Target, a bacterial MBL fold metallo-hydrolase: MNGHPAHDNAVYEVFALRYATHDDRRSGENYLGEDPHDDVAMPLDFYVWVIRGMGRTVLVDTGFDAPTAARRKRRYLHSPVELLAELGIDAADVDDVIITHMHYDHAGNIRAFPAATLHIQDAEMAYCTGRCMCHEAIRKPFEARDVCAAIERLHAGRVRFADGDHEVAAGIHTRLIGGHTAGLQVVRVRTARGYVVLASDAAHYWDHIRSKRPFPIVFNVARMLDGHAAIEALADGPDHIIPGHDPAVRLRFPSWNGHPDIVALHAPPLHDTHTNAAASRTAASNPATASADVQLETGETQ

Starting minibinder, 70 residues: SLTEEQREYIISEIRLRVYVIYYELRYEDEPDEDFIESLLSKIEILVRALRYGNPDFEALLNSADDDDDD

A model of the two together, with the target as the first chain:
Amino acid sequence: MNGHPAHDNAVYEVFALRYATHDDRRSGENYLGEDPHDDVAMPLDFYVWVIRGMGRTVLVDTGFDAPTAARRKRRYLHSPVELLAELGIDAADVDDVIITHMHYDHAGNIRAFPAATLHIQDAEMAYCTGRCMCHEAIRKPFEARDVCAAIERLHAGRVRFADGDHEVAAGIHTRLIGGHTAGLQVVRVRTARGYVVLASDAAHYWDHIRSKRPFPIVFNVARMLDGHAAIEALADGPDHIIPGHDPAVRLRFPSWNGHPDIVALHAPPLHDTHTNAAASRTAASNPATASADVQLETGETQ
Amino acid sequence: SLTEEQREYIISEIRLRVYVIYYELRYEDEPDEDFIESLLSKIEILVRALRYGNPDFEALLNSADDDDDD
């Protein structure tokens, strides 16, 4: 059977939903070891992501709730459930949730999605239920109740495990990266602008990839650093890698319907540096021709 | 006048844009000047909202994003 046109043409909308922030964070808190930025402001945002299209809705991570935000001193802006409702998505109707990893800010609302099948890596479940959790430094970013929620879902027959690569649906794939946690996975999604990679905590900020430096909460440093290259290979370009906590995501992508905390990751970024690089190459080929070929001088989106 | 929540939001939005400008200047061989100018324009709107207590700053920010104002 040759590829059916509908199967080969699966494309999705992808939204980043900012539900919380740690906005007084500084760069010294974001790197293992030496701070490369000399103590600058470096805010940390909390997102969940939703993939929509082809008659399906897939949620990526669940965030945390307001009581957890208070205990952990995070500024809570909206619940993920409220943000989904803004998009017209009822939490009760979400059939699939991809859990990138089981930290509190990704697995903290599993119970809000009672119909969902969870998609988790074997290594992540083993990690968060295994002997590493005897160490407080390792278990600190987990909430035991979130792990218990995943175990309850497993015993209800609604957890699908992966070991490496997995196709959740046509055009939606998970890939085991590890590093940040033992079983952290990223999500690769086909969109109208190519494949977008939801990196989650494989890369907290774009700067971790560019600087080749790890985030300080890390299970295996070498795997985290190798994971940056793996993400780059999975994405169709640098504007297609979506970091897990970088607040610049809200400024680089168009807002959905003017909402300050919902952005469209399937849309072209607002300030595409690739366009500037292409324009530079064209202008450099012939100075006289380049003068005659000067287009609009500014500003109009092309 | 601004509520305390509105003031905190404005300061957070200024801080975010300062961070993005820093990042753009530190790592880009050819910084996107139009992007930086856009960020600075919005910082000015936010600072004026803070100074003058204007609660309608979100509308002003959204207008600044829209270049089509025939």

The site combined a nonpolar patch (target Met42, Pro43, Pro247, Ala248 and Leu251) with many charged residues. The binder's first helix covered the patch with Leu16, Tyr19 and Val20, while its Glu13 formed salt bridges with target Arg18 and Arg250. Farther along, binder Tyr22, Tyr23 and Tyr27 met a polar region comprising target His37, Asp207 and Arg210. All structures and binding effects described here came from computation, not experiment.

The first variant, R17M+V20F+Y23A, altered the first helix, where Arg17 lay against target Leu251, Val20 against Ala248 and Leu251, and Tyr23 against Asp207 and Arg210. It was predicted to destabilize the complex relative to the starting design, which remained the baseline. No reliable binding pose emerged. Crowding at position 20 or lost packing at 17 and 23 could have been responsible.

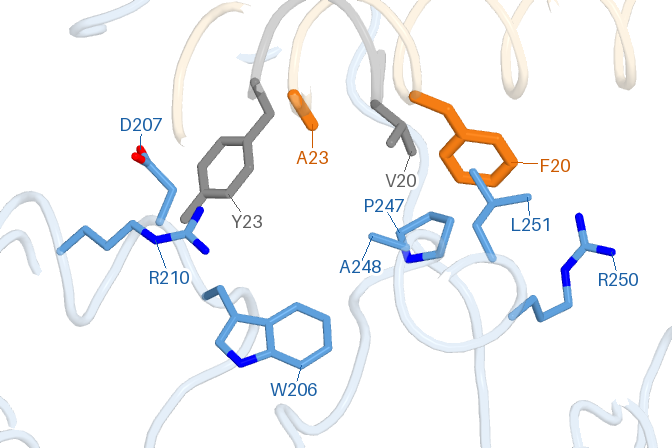
Y23A and V20F near target Asp207, Arg210, Ala248 and Leu251, with old side chains in gray, new ones in orange and target residues in blue. Each close-up shows one of several predicted models, with close polar atoms joined by dashes; the discussion ignores those that don't recur across predictions.

In S12G+R15K+D70Q, binder Ser12 had hydrogen-bonded to target Asp23, Arg15 had grazed target Asp23, Asp24 and Pro43, and the terminal Asp70 had no lasting partner. The swaps were predicted to stabilize the complex and became the baseline. Lys15 formed a salt bridge with target Asp24 and a hydrogen bond to the Asp23 backbone. The binder shifted, bringing its Glu8 to target Arg75 and its Tyr9 to target Leu77 and Asp261. Glycine may have made room for this movement, although its effect was not isolated.

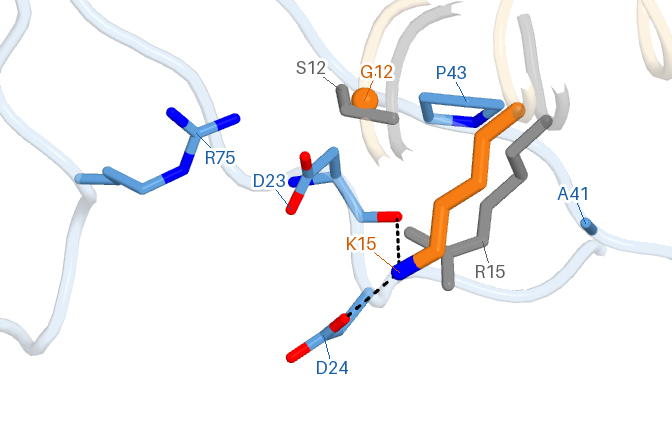
R15K and S12G beside target Asp23, Asp24 and Arg75.

E13D+V20I+E30I shortened the glutamate paired with target Arg18 and Arg250, enlarged the valine on target Ala248 and Leu251, and replaced a loop residue outside the interface. Strong destabilization was predicted, and the binder could not be placed with confidence. Aspartate may have lacked the reach for both arginines, or isoleucine may have fitted poorly.

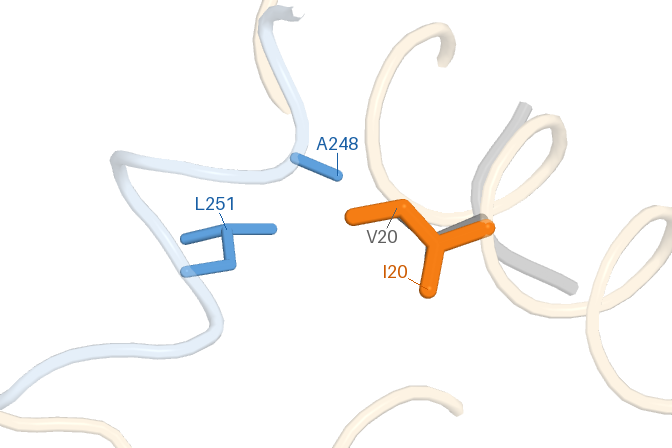
V20I with target Ala248 and Leu251.

K15G+Y22R+F35L replaced the lysine bound to target Asp23 and Asp24, the tyrosine on target His37 and Val40, and a second-helix phenylalanine on target His271. This variant was predicted to destabilize the complex greatly. Its pose was uncertain, but loss of the lysine's salt bridge and the tyrosine's ring packing was a plausible cause.

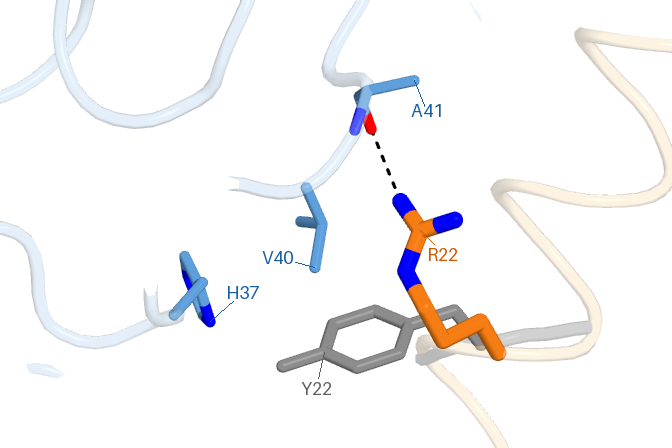
Y22R near target His37, Val40 and Ala41.

Y23F+Y27R changed two binder tyrosines: Tyr23 hydrogen-bonded to target His37, Tyr27 to target Asp207, and both packed in that region. The pair was predicted to destabilize the complex. Phe23 packed against target His37, Met42 and Asp207 without the hydrogen bond, while Arg27 approached the like-charged target Arg252. The binder also moved, losing its Glu8 and Tyr9 contacts. Any of these changes could have contributed.

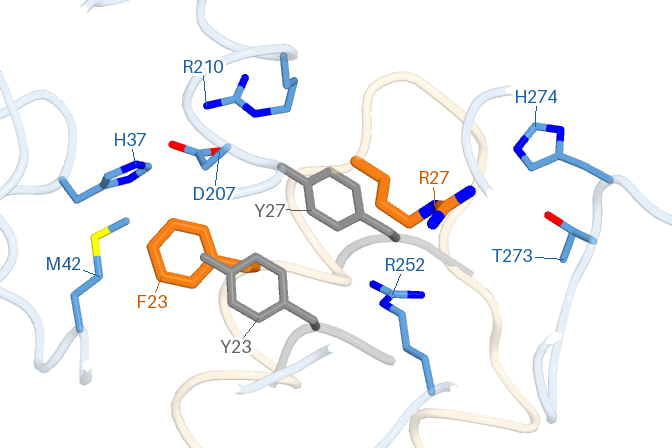
Y23F and Y27R among target His37, Met42, Asp207 and Arg252.

G12D+Y23N replaced the glycine skimming target Asp23 and Arg75 and the tyrosine resting on target His37 and Asp207. The prediction was a large loss of complex stability, with no dependable pose. The new aspartate may have repelled target Asp23, and asparagine probably could not reproduce the ring's packing.

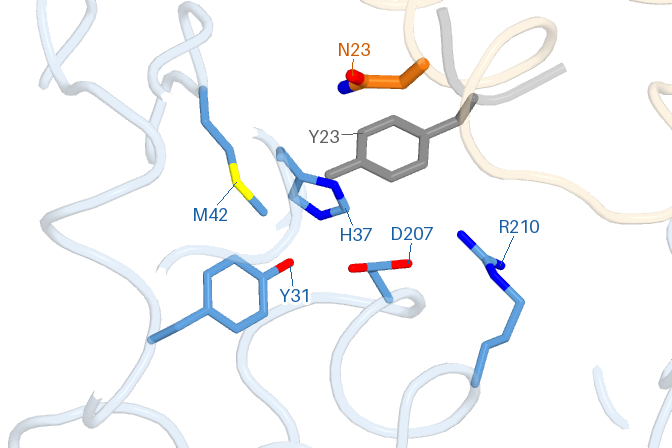
Y23N with target His37, Met42, Asp207 and Arg210.

Y9F+Y23W+N62D changed the same Tyr23, along with Tyr9, which touched target Leu77 and hydrogen-bonded to Asp261, and third-helix Asn62, which brushed target Gly258. Together they were predicted to destabilize the complex sharply. The new contacts could not be established. Both aromatic swaps removed a hydroxyl, and tryptophan may also have been too bulky.

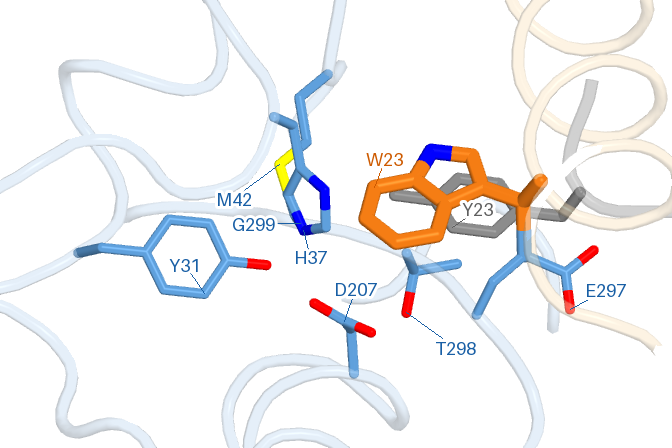
Y23W near target His37, Met42 and Asp207.

In Y9E+G12Y+L16Y, the outgoing first-helix residues were Tyr9 on target Leu77 and Asp261, Gly12 near target Asp23, and Leu16 on target Pro247 and Leu251. The complex was predicted to be severely destabilized, and no convincing arrangement was found. A ring at position 12 may have obstructed the helix's approach, and Glu9 may have repelled target Asp261.

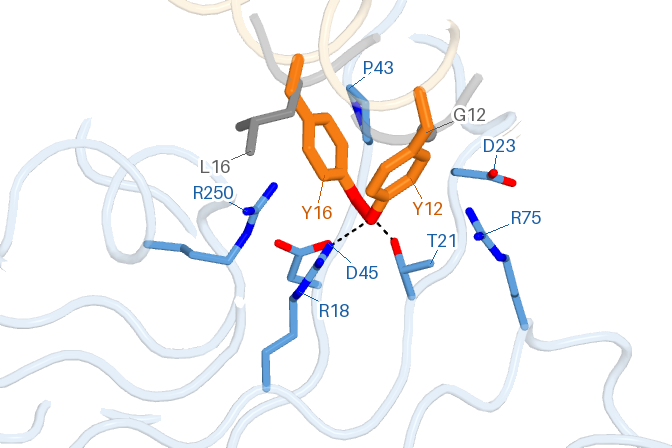
L16Y and G12Y beside target Arg18, Asp23, Pro43 and Arg75.

E28Q+F35L+D69Q lay outside the first helix. Loop residue Glu28 had only grazed target His274, Phe35 had rested on target His271, and third-helix Asp69 had made no persistent contact. This combination was predicted to stabilize the complex and was carried forward. In a shifted pose, binder Leu35, Leu39 and Gln69 packed against target Arg252, Leu251 and Leu270, respectively. The new packing may have outweighed the hydrogen bonds lost by binder Tyr9 and Lys15, but no single swap could be credited.

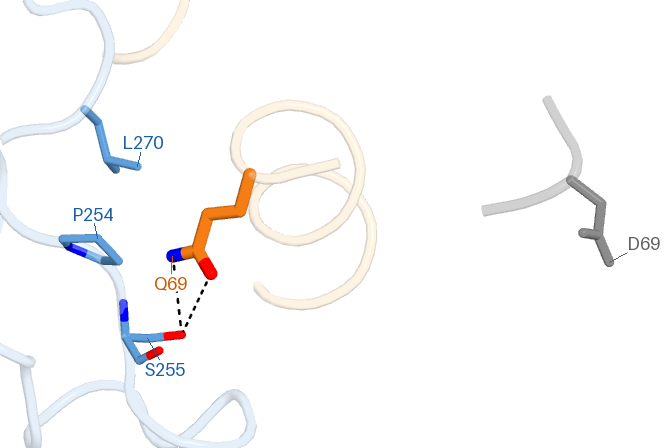
D69Q near target Pro254, Ser255 and Leu270, with the old binder superposed on the new pose.

E13D+K15Y+D65E involved the glutamate bridging target Arg18 and Arg250, a lysine now only loosely touching target Asp23, Asp24 and Pro43, and a third-helix aspartate brushing target Ser255. The predicted effect was destabilizing. The pose moved, Tyr15 met target Ala41, and Glu65 found no regular partner. Asp13 kept the bridge to target Arg250 but lost Arg18, suggesting that glutamate's extra length mattered.

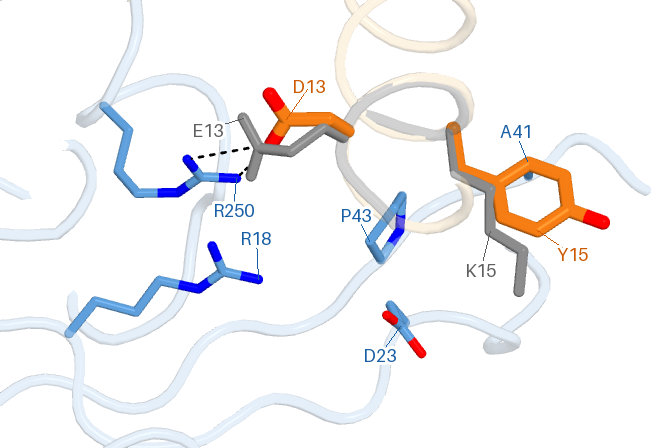
K15Y and E13D with target Arg18, Ala41 and Arg250, with the old binder overlaid on the new pose.

In E8R+Y19E+D34H, binder Glu8 had lightly touched target Asp23 and Arg75, Tyr19 had sat among target Met42, Pro43, Tyr205 and Pro247, and second-helix Asp34 had contacted target His271 and Thr301. The swaps were predicted to destabilize the complex strongly, leaving the pose unresolved. Placing a carboxylate on the largely nonpolar surface beneath Tyr19 was one likely penalty.

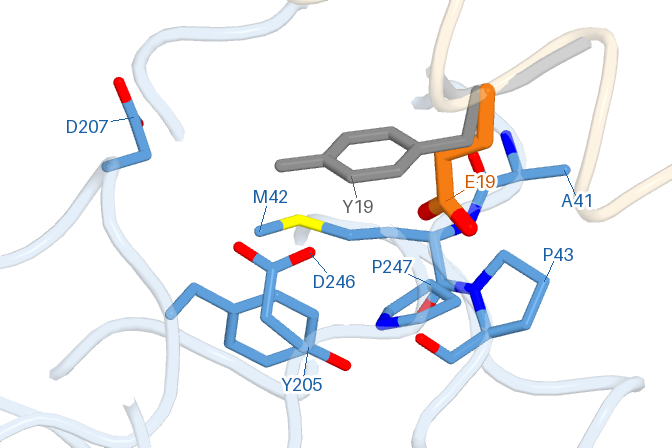
Y19E among target Met42, Pro43, Tyr205 and Pro247, with the variant superposed on the earlier pose.

R17E+D32E reversed the charge of an arginine that lay on target Leu251, close to the positive Arg250, and lengthened a loop aspartate on target His271. A large destabilization was predicted. The binder shifted, and Glu17 scarcely reached target Leu251, whereas Glu32 stayed on target His271. Arginine's packing may have been worth more than relief of the charge repulsion, though the contacts did not fully explain so large an effect.

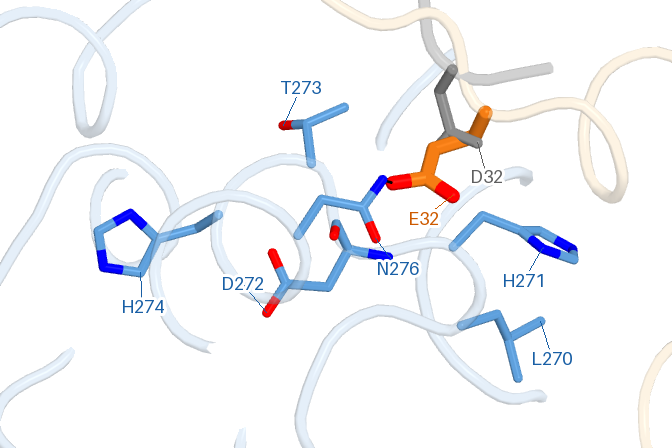
D32E beside target Leu270, His271 and Asp272.

L16R+D32N exchanged the leucine on target Pro43 and Pro247 and neutralized the loop aspartate on target His271. The variant was predicted to stabilize the complex and became the baseline. As the pose adjusted, Arg16 kept both proline contacts, reached target Thr21 and formed salt bridges with target Asp23 and Asp45, which may have offset its proximity to target Arg18 and Arg250. Asn32 hydrogen-bonded to the target His271 backbone, and binder Lys15 regained its bridge to target Asp24. Either swap could have supplied the benefit.

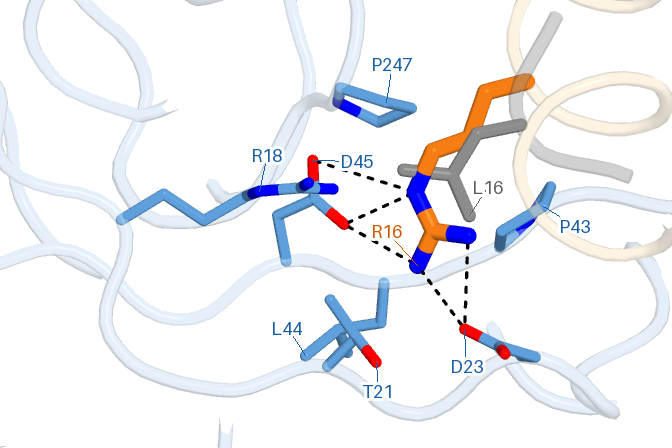
L16R among target Thr21, Asp23, Pro43, Asp45 and Pro247.

Y27K+Q28S replaced a tyrosine that hydrogen-bonded to target His37 and lay against Arg210, plus a loop glutamine with no stable contact. Predicted stability was essentially unchanged, and the baseline was kept. Lys27 only brushed target Arg210, but binder Tyr22, Tyr23 and Arg26 gained contacts with target Val40, Trp206 and His37, respectively, perhaps compensating for the missing ring.

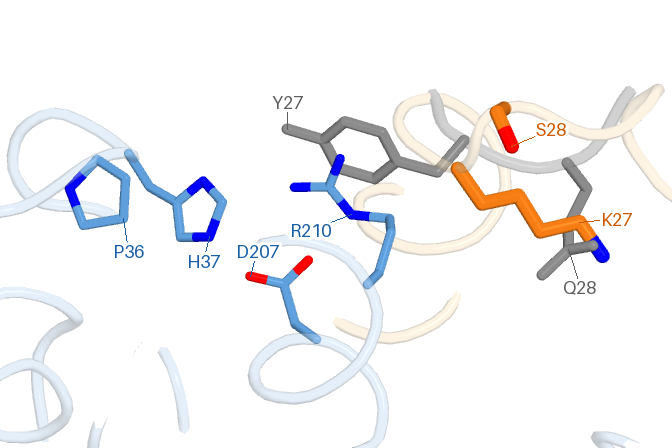
Y27K and Q28S near target Pro36, His37, Asp207 and Arg210.

The best design carried S12G+R15K+L16R+E28Q+D32N+F35L+D69Q+D70Q and was predicted, with a confidently modelled interface, to form a far more stable complex than the starting design.

Final sequence: SLTEEQREYIIGEIKRRVYVIYYELRYQDEPNEDLIESLLSKIEILVRALRYGNPDFEALLNSADDDDQQ

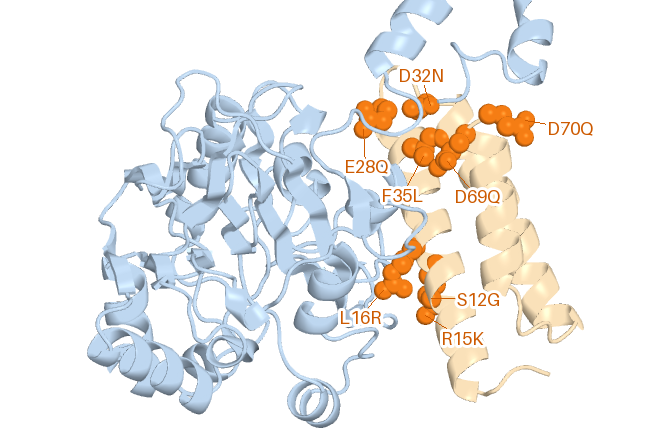
The final complex, with the target in pale blue, the binder in pale orange and side chains differing from the start as orange spheres.

Overall, the predictions favored an interface carried by the binder's first helix, although every preference was inferred from combined swaps. Its charged positions suited Glu13, long enough to reach target Arg18 and Arg250; Lys15 beside target Asp24; and Arg16, which combined proline packing with salt bridges to target Asp23 and Asp45. Packing favored a small residue at 12, Arg17 on target Leu251, Tyr19 and a compact Val20 on the nonpolar patch, and tyrosines at 22 and 23 near target His37 and Asp207. Position 27 appeared more tolerant. Beyond that helix, Asn32 and Leu35 suited the surface around target His271. The predictions argued against acidic or bulky residues at 12, a shorter acid at 13, negative charge at 17 or 19, larger side chains at 20, and replacement of binder Tyr9, Tyr22 or Tyr23.